# Side-chain substitutions in a minibinder against a YceI-like protein

The starting design is an 81-residue, three-helix minibinder modelled against a lipid/polyisoprenoid-binding YceI-like domain-containing protein from Flavobacteriaceae.

Starting design: GRPPGSSIYYMLQAGELLELAETPEDRAEVIEFKQEIIRVFRAQRAGRLTPEEDARAIRRLDRDNARLFRELRRHVRERRQ

Target sequence: MKRILLFISFIAFTAFTSTYFDFKESLEIVVKEDSEVSISGTSNINSFNCCYNISKLESPVPVYFEFREKNMYFQSTVLELESDCFDCGHNAINKDFNKLLKTQVYPKIKLKLLAIERNSEQNNTFNAKVEIYIADVVNCFVFPVKVSKEEDMRFIGDISLDLRDYKLEAPKKMMGLITVNPNVNVNFNLHLKEI

Co-folded model of the target and the binder:
Amino acid sequence: MKRILLFISFIAFTAFTSTYFDFKESLEIVVKEDSEVSISGTSNINSFNCCYNISKLESPVPVYFEFREKNMYFQSTVLELESDCFDCGHNAINKDFNKLLKTQVYPKIKLKLLAIERNSEQNNTFNAKVEIYIADVVNCFVFPVKVSKEEDMRFIGDISLDLRDYKLEAPKKMMGLITVNPNVNVNFNLHLKEI
Amino acid sequence: GRPPGSSIYYMLQAGELLELAETPEDRAEVIEFKQEIIRVFRAQRAGRLTPEEDARAIRRLDRDNARLFRELRRHVRERRQ
């Protein structure tokens, strides 16, 4: 009786602790060519959309994650974008874009994934935590992403950021009559395959 | 061909299932699902699955995922009446 109760208690304890020790996994992700990454914004007179050339993205991307409780936490999971690989549709706009971002000194934008957490408001929507490095300044964002099952996975979302939080000056033209809105959106539609 | 699936996708589903799992019994089922995900994808990365075995494993994950959502949602409704 006493030894059976201790044995039952031991089994329950080990089962509980096993379920609490989450999985740490290391894998690689291929970003498929139909993926999209863009930066969009406005001025008082027009809009712009600068699309990243996905073929220039380093792939596969190493991904390190831990699943704890109900959420995923990531380590050293970085997407690097070469700023001169964005195309805004016009050479003059491309030059302004790279001048704004100080590309000659800081050639890359980095997106570091920190976490994907449950969002209670919508099915298949999660809250992503990302650090974005632009011009040697980092800011942290929490934003909704839609995750769908494809070959193998698709992540869709957008991040609203303020260039002033990066100490970047939006270009002023014609003595301030043409001003670029410091609020810009980073839009992504990532088609991902685990390898 | 292989049906679509990724370990990250299924782990996110398991997180949603764990939120619905209000009893120890329901939690145990979700934990088994998480362990199945890990076994399948570790075997796949190690090259230990034929294409047929891989496809069968992914279809099993899809079936178990759908079953668990149905069962756990029903259990939640029954407790709330």

Binder helix 1 lies against the target's strands, where its Ile8, Met11 and Leu12 meet a hydrophobic surface that includes target Phe23, Phe65, Phe67, Met72 and Phe126. Helix 2 pairs basic side chains with target Asp22 and Glu25, while helix 3 forms a salt bridge to target Lys149.

All structures and outcomes here come from computed predictions, not from measurements. Each design is compared with the incumbent, the best design so far, which at first is the starting design.

## 1. Tyr9Asp

Binder Tyr9, in helix 1, rests against target Ser148 and Lys149. What happens when aspartate replaces it?

Result: The substitution is predicted to weaken binding greatly, and tyrosine stays. The model cannot place this binder with confidence, so there are no new contacts to interpret. A short, charged side chain probably cannot supply the packing of the aromatic ring, even with a lysine nearby.

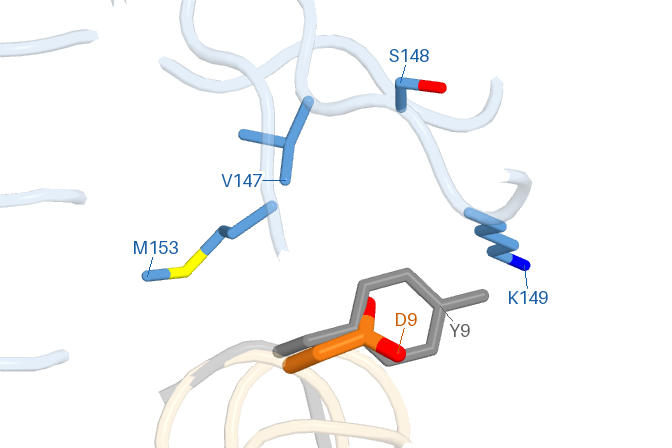
Tyr9Asp beside target Val147, Ser148, Lys149 and Met153, with the old side chain gray, the new one orange and target residues blue. These views use one predicted model apiece and draw its polar contacts as dashes; some don't hold up in repeat predictions, and the text doesn't count them.

## 2. Arg73Pro

In helix 3, binder Arg73 only grazes target Asn123. How does proline fare here?

Result: Predicted binding is about the same, and the incumbent stands. Pro73 has no consistent contact with the target. Proline usually disturbs a helix, but this position may be too peripheral for that to register.

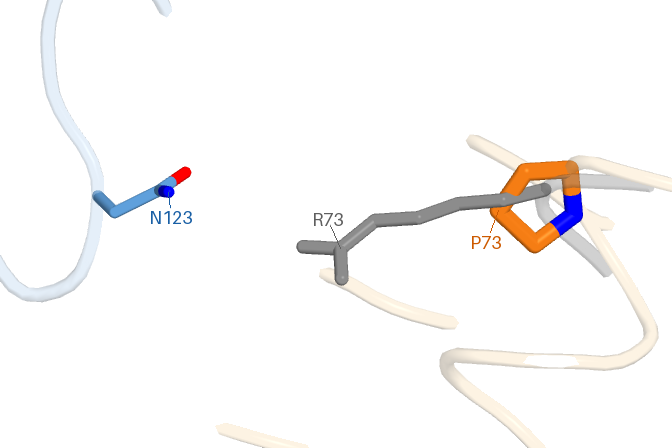
Arg73Pro beside target Asn123.

## 3. Arg42Ala

Binder Arg42, in helix 2, forms a salt bridge with target Glu25. What follows from trimming it to alanine?

Result: The design comes out roughly level in the prediction and is not carried forward. Ala42 makes no lasting target contact, while binder Arg45, already paired with target Glu25, now also packs against it. That second arginine may make the lost bridge dispensable.

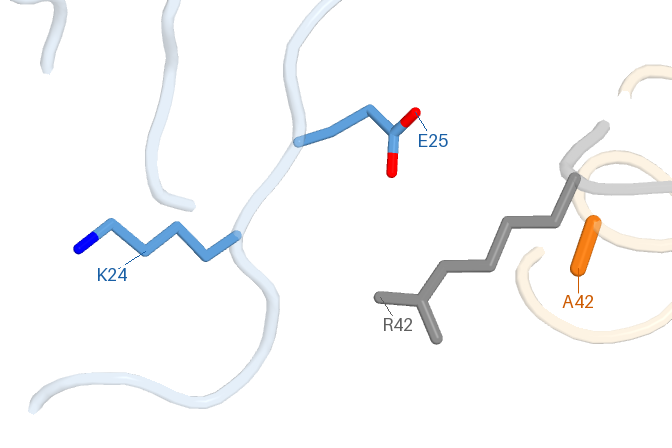
Arg42Ala with target Lys24 and Glu25.

## 4. Gly5Ser

Binder Gly5, in the loop before helix 1, brushes target Lys149, Glu150 and Asp152. Does serine make a difference?

Result: By the model, this design is about as likely to bind, so glycine remains. Ser5 lightly touches target Asp152 and Glu194. The loop loses a salt bridge and a backbone hydrogen bond, which new contacts from helices 1 and 2 may offset.

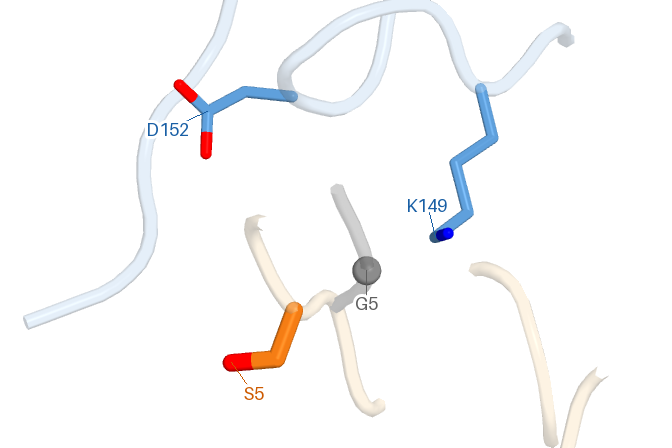
Gly5Ser near target Lys149 and Asp152.

## 5. Glu19Gly

Binder Glu19, in helix 1, lies against target Lys70 and Arg118 and forms a salt bridge with the lysine. What does removing its side chain do?

Result: The substitution is predicted to improve binding, and this design becomes the incumbent. Gly19 scarcely reaches either residue, but binder Ile8, Tyr9 and Tyr10 gain packing against target Leu27, Met153 and Lys149, respectively. Less bulk here may let the start of the helix settle better, outweighing the lost bridge.

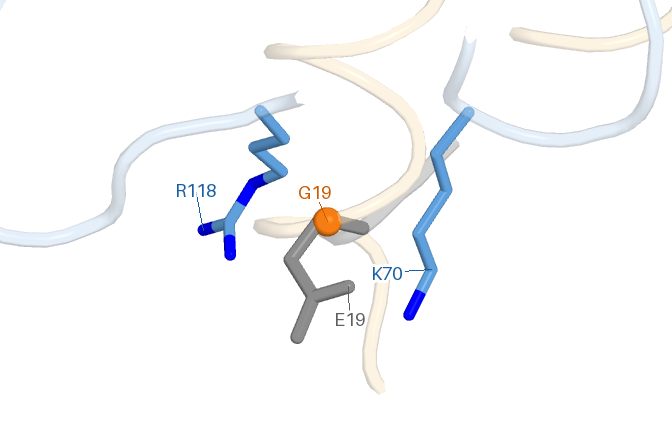
Glu19Gly facing target Lys70 and Arg118.

## 6. Lys34Phe

In the incumbent, Lys34 of binder helix 2 contacts target Phe67 and hydrogen-bonds to the backbone of target Glu69. How does phenylalanine compare?

Result: It comes out behind in the prediction, and lysine is kept. Phe34 meets target Phe23 and Phe67, but its ring cannot make the hydrogen bond, and binder Ile8, Tyr10 and Phe41 lose some packing. These losses plausibly cost more than the aromatic contact returns.

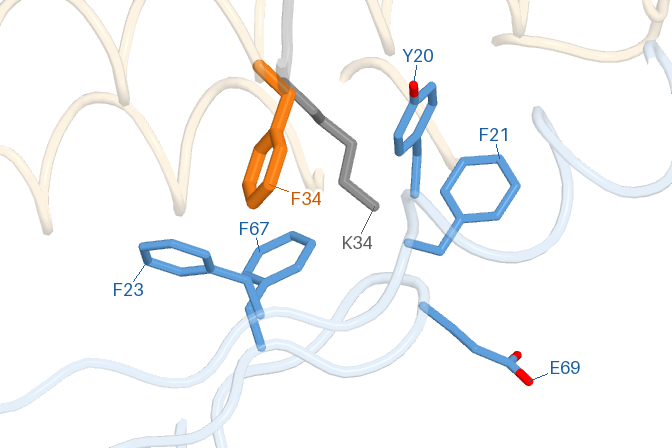
Lys34Phe among target Tyr20, Phe21, Phe23, Phe67 and Glu69.

## 7. Met11Val

From helix 1, binder Met11 reaches target Phe23, Phe65, Phe67 and Met72. What is the effect of the shorter, branched valine?

Result: The design is less likely to bind, by the model, and is set aside. Val11 retains these contacts except the one with target Phe65, and binder Phe41 loses its packing on target Glu25, Leu27 and Phe65. A looser fit across this patch may be responsible.

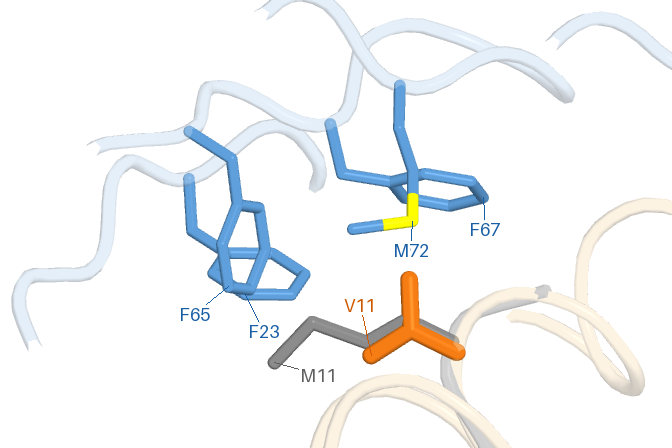
Met11Val against target Phe23, Phe65, Phe67 and Met72.

## 8. Leu18Lys

Binder Leu18, in helix 1, sits against target Glu69 and Lys70. What happens with lysine in its place?

Result: The substitution is predicted to impair binding severely, so leucine stays. Lys18 touches the same residues and adds a salt bridge to target Glu69, while binder Met11 and Phe41 lose contact with target Phe65. The bridge may not repay the cost of partly burying a positive charge beside target Lys70.

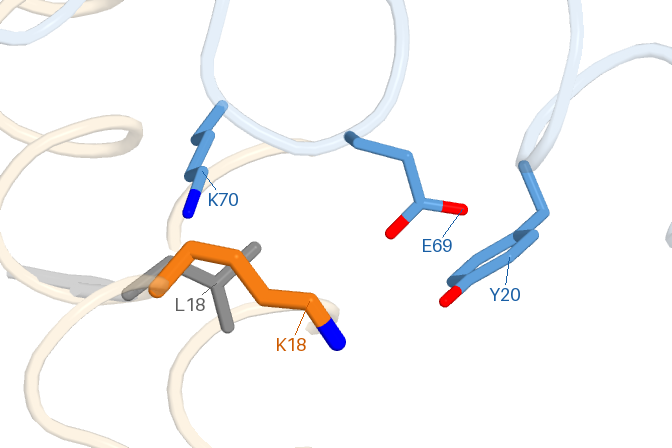
Leu18Lys with target Tyr20, Glu69 and Lys70.

## 9. Gln13Leu

Gln13 of binder helix 1 makes only glancing contact with target Asn124 and Phe126. How does a hydrophobic leucine do?

Result: The prediction puts this design behind the incumbent, which keeps glutamine. Leu13 is just as loosely engaged, so the local contacts do not explain the outcome. Packing lost by binder Tyr10 and Met11 may contribute.

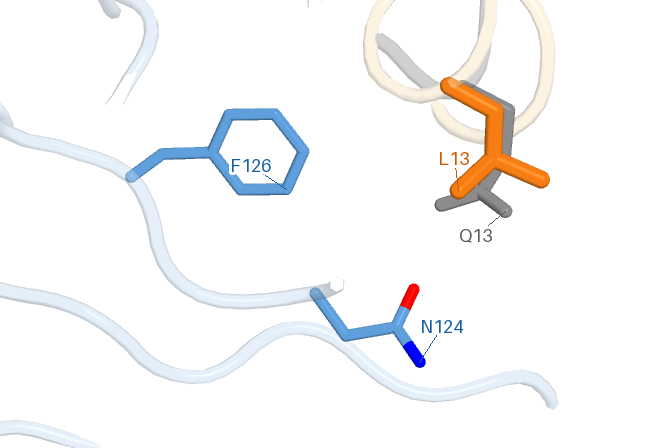
Gln13Leu near target Asn124 and Phe126.

## 10. Glu16Val

Binder Glu16, in helix 1, skims target Arg118, Gln122, Asn123 and Phe126. What does valine do at this position?

Result: Valine is predicted to strengthen binding and joins Gly19 in a new incumbent. The binder shifts on the target, and Val16 packs against target Glu121, Asn123 and Phe126. A compact nonpolar group probably fits between this loop and the aromatic ring more readily than a carboxylate does.

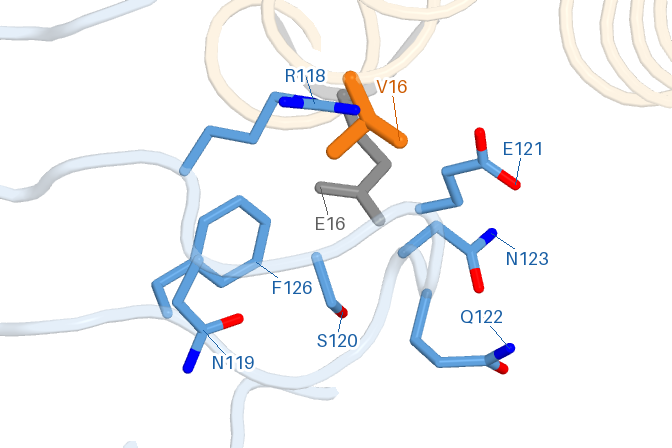
Glu16Val beside target Phe126 and the stretch from Arg118 to Asn123.

## 11. Gly19Glu

With Val16 in place, binder Gly19 has only faint contact with target Lys70 and Arg118. How does glutamate fare in this shifted pose?

Result: It comes out behind in the prediction, and glycine is retained. Glu19 recovers its packing and its salt bridge to target Lys70, but binder Leu20 and Arg80 both lose hold of target Glu121. In both backgrounds, glutamate seems to make its local contacts at the expense of the wider fit.

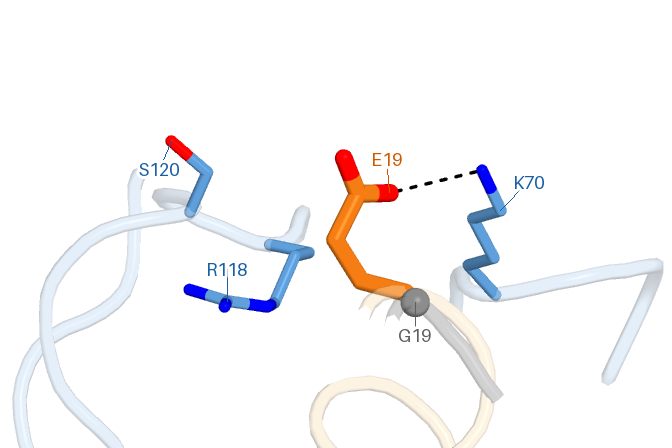
Gly19Glu with target Lys70, Arg118 and Ser120.

## 12. Arg42His

Binder Arg42 now leans on target Phe23 as well as pairing with target Glu25. What changes with histidine?

Result: Predicted binding hardly changes, and the incumbent holds. His42 still touches target Phe23 and replaces the salt bridge with a hydrogen bond to Glu25. As with alanine, this suggests that a positive charge here is optional.

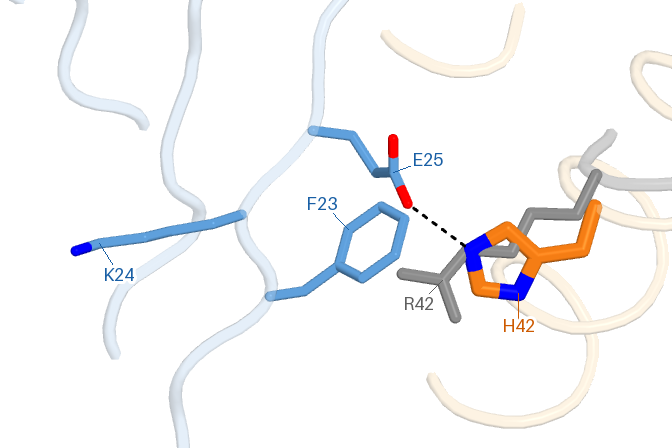
Arg42His beside target Phe23, Lys24 and Glu25.

## 13. Gly5Asn

In the binder's opening loop, Gly5 still just reaches target Lys149, Glu150 and Asp152. How does asparagine compare?

Result: The two designs are about even in the prediction, so glycine stays. Asn5 only brushes target Glu194, and the loop loses contacts while helix 1 gains others. Like serine, asparagine appears to find little to grip here.

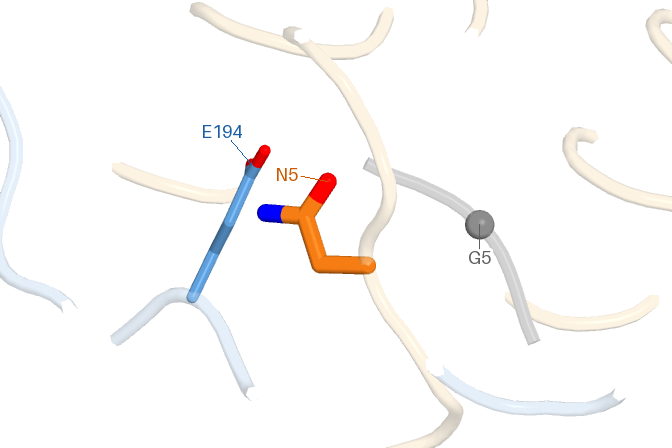
Gly5Asn near target Glu194, with the old binder laid onto the new pose.

## 14. Met11Thr

In the incumbent, binder Met11 rests on target Phe23 and Phe67. What happens when the smaller, more polar threonine replaces it?

Result: This design is more likely to bind, by the model, and becomes the incumbent. Thr11 keeps both contacts and adds target Met72. Binder Ile8 and Lys34 gain packing, and binder Arg42 hydrogen-bonds to the backbone of target Lys24.

A smaller side chain may let its neighbors approach, but size alone cannot be the reason, since the similarly shaped valine comes out behind. That design lacks Val16 and the accompanying shift, so either the background or threonine's hydroxyl could account for the difference.

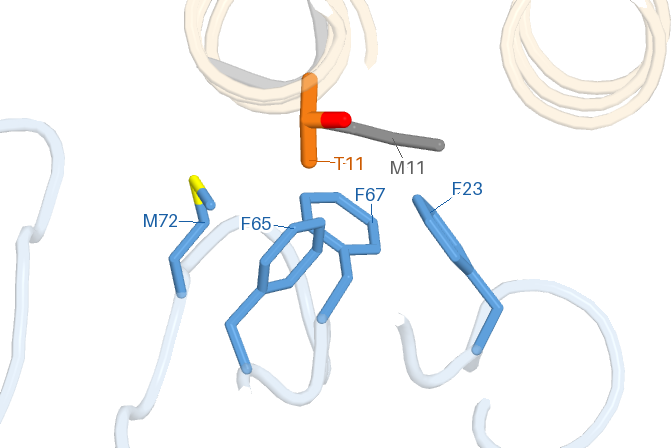
Met11Thr among target Phe23, Phe65, Phe67 and Met72.

## 15. Arg42Tyr

Binder Arg42 now hydrogen-bonds to the backbone of target Lys24 and lies against target Glu25, forming a salt bridge. How does tyrosine do here?

Result: The substitution is predicted to weaken binding, and arginine remains. Tyr42 finds no stable target contact, and binder Lys34 and Ile38 lose contacts with target Tyr20 and Phe23, respectively. Because alanine and histidine are tolerated in earlier backgrounds, the bulky ring unsettling helix 2 is a likelier cause than the missing charge alone.

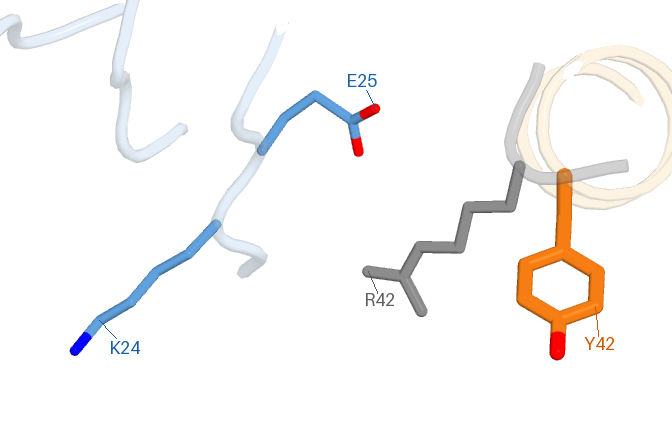
Arg42Tyr near target Lys24 and Glu25.

## What the target wants from a binder

Design 14 is the best overall. It carries Met11Thr, Glu16Val and Glu19Gly, comes out far ahead of the starting design in the prediction, and has a confidently modelled interface.

Final design: GRPPGSSIYYTLQAGVLLGLAETPEDRAEVIEFKQEIIRVFRAQRAGRLTPEEDARAIRRLDRDNARLFRELRRHVRERRQ

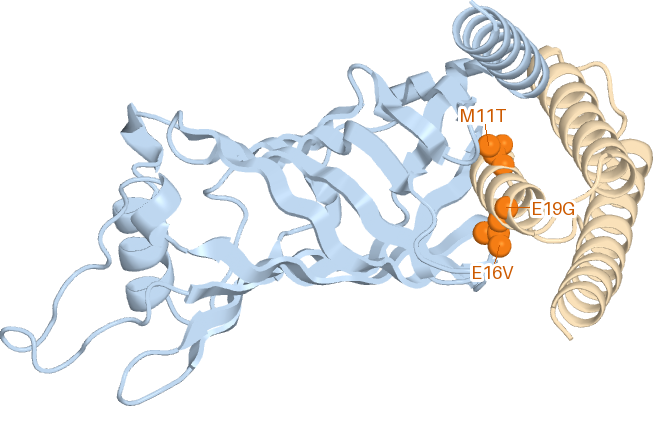
The final complex, with the target pale blue, the binder pale orange and side chains that differ from the start as orange spheres.

The predictions favor an interface carried by binder helix 1. Ile8 and Leu12, though never varied, cover the target's hydrophobic strands, and Tyr9 and Leu18 add packing on either side. Along this helix, the model prefers compact residues: valine at 16, glycine over glutamate at 19 and, with those in place, threonine at 11. It also favors keeping the polar Gln13 and Lys34 over the hydrophobic replacements tried.

Binder positions 5 and 73 tolerate the substitutions tested, and position 42 accepts arginine, histidine or alanine. The predictions argue against tyrosine at 42, against valine at 11 in the background tested, and most strongly against the charged aspartate at 9 and lysine at 18. Overall, they favor a well-seated helix 1 over additional salt bridges.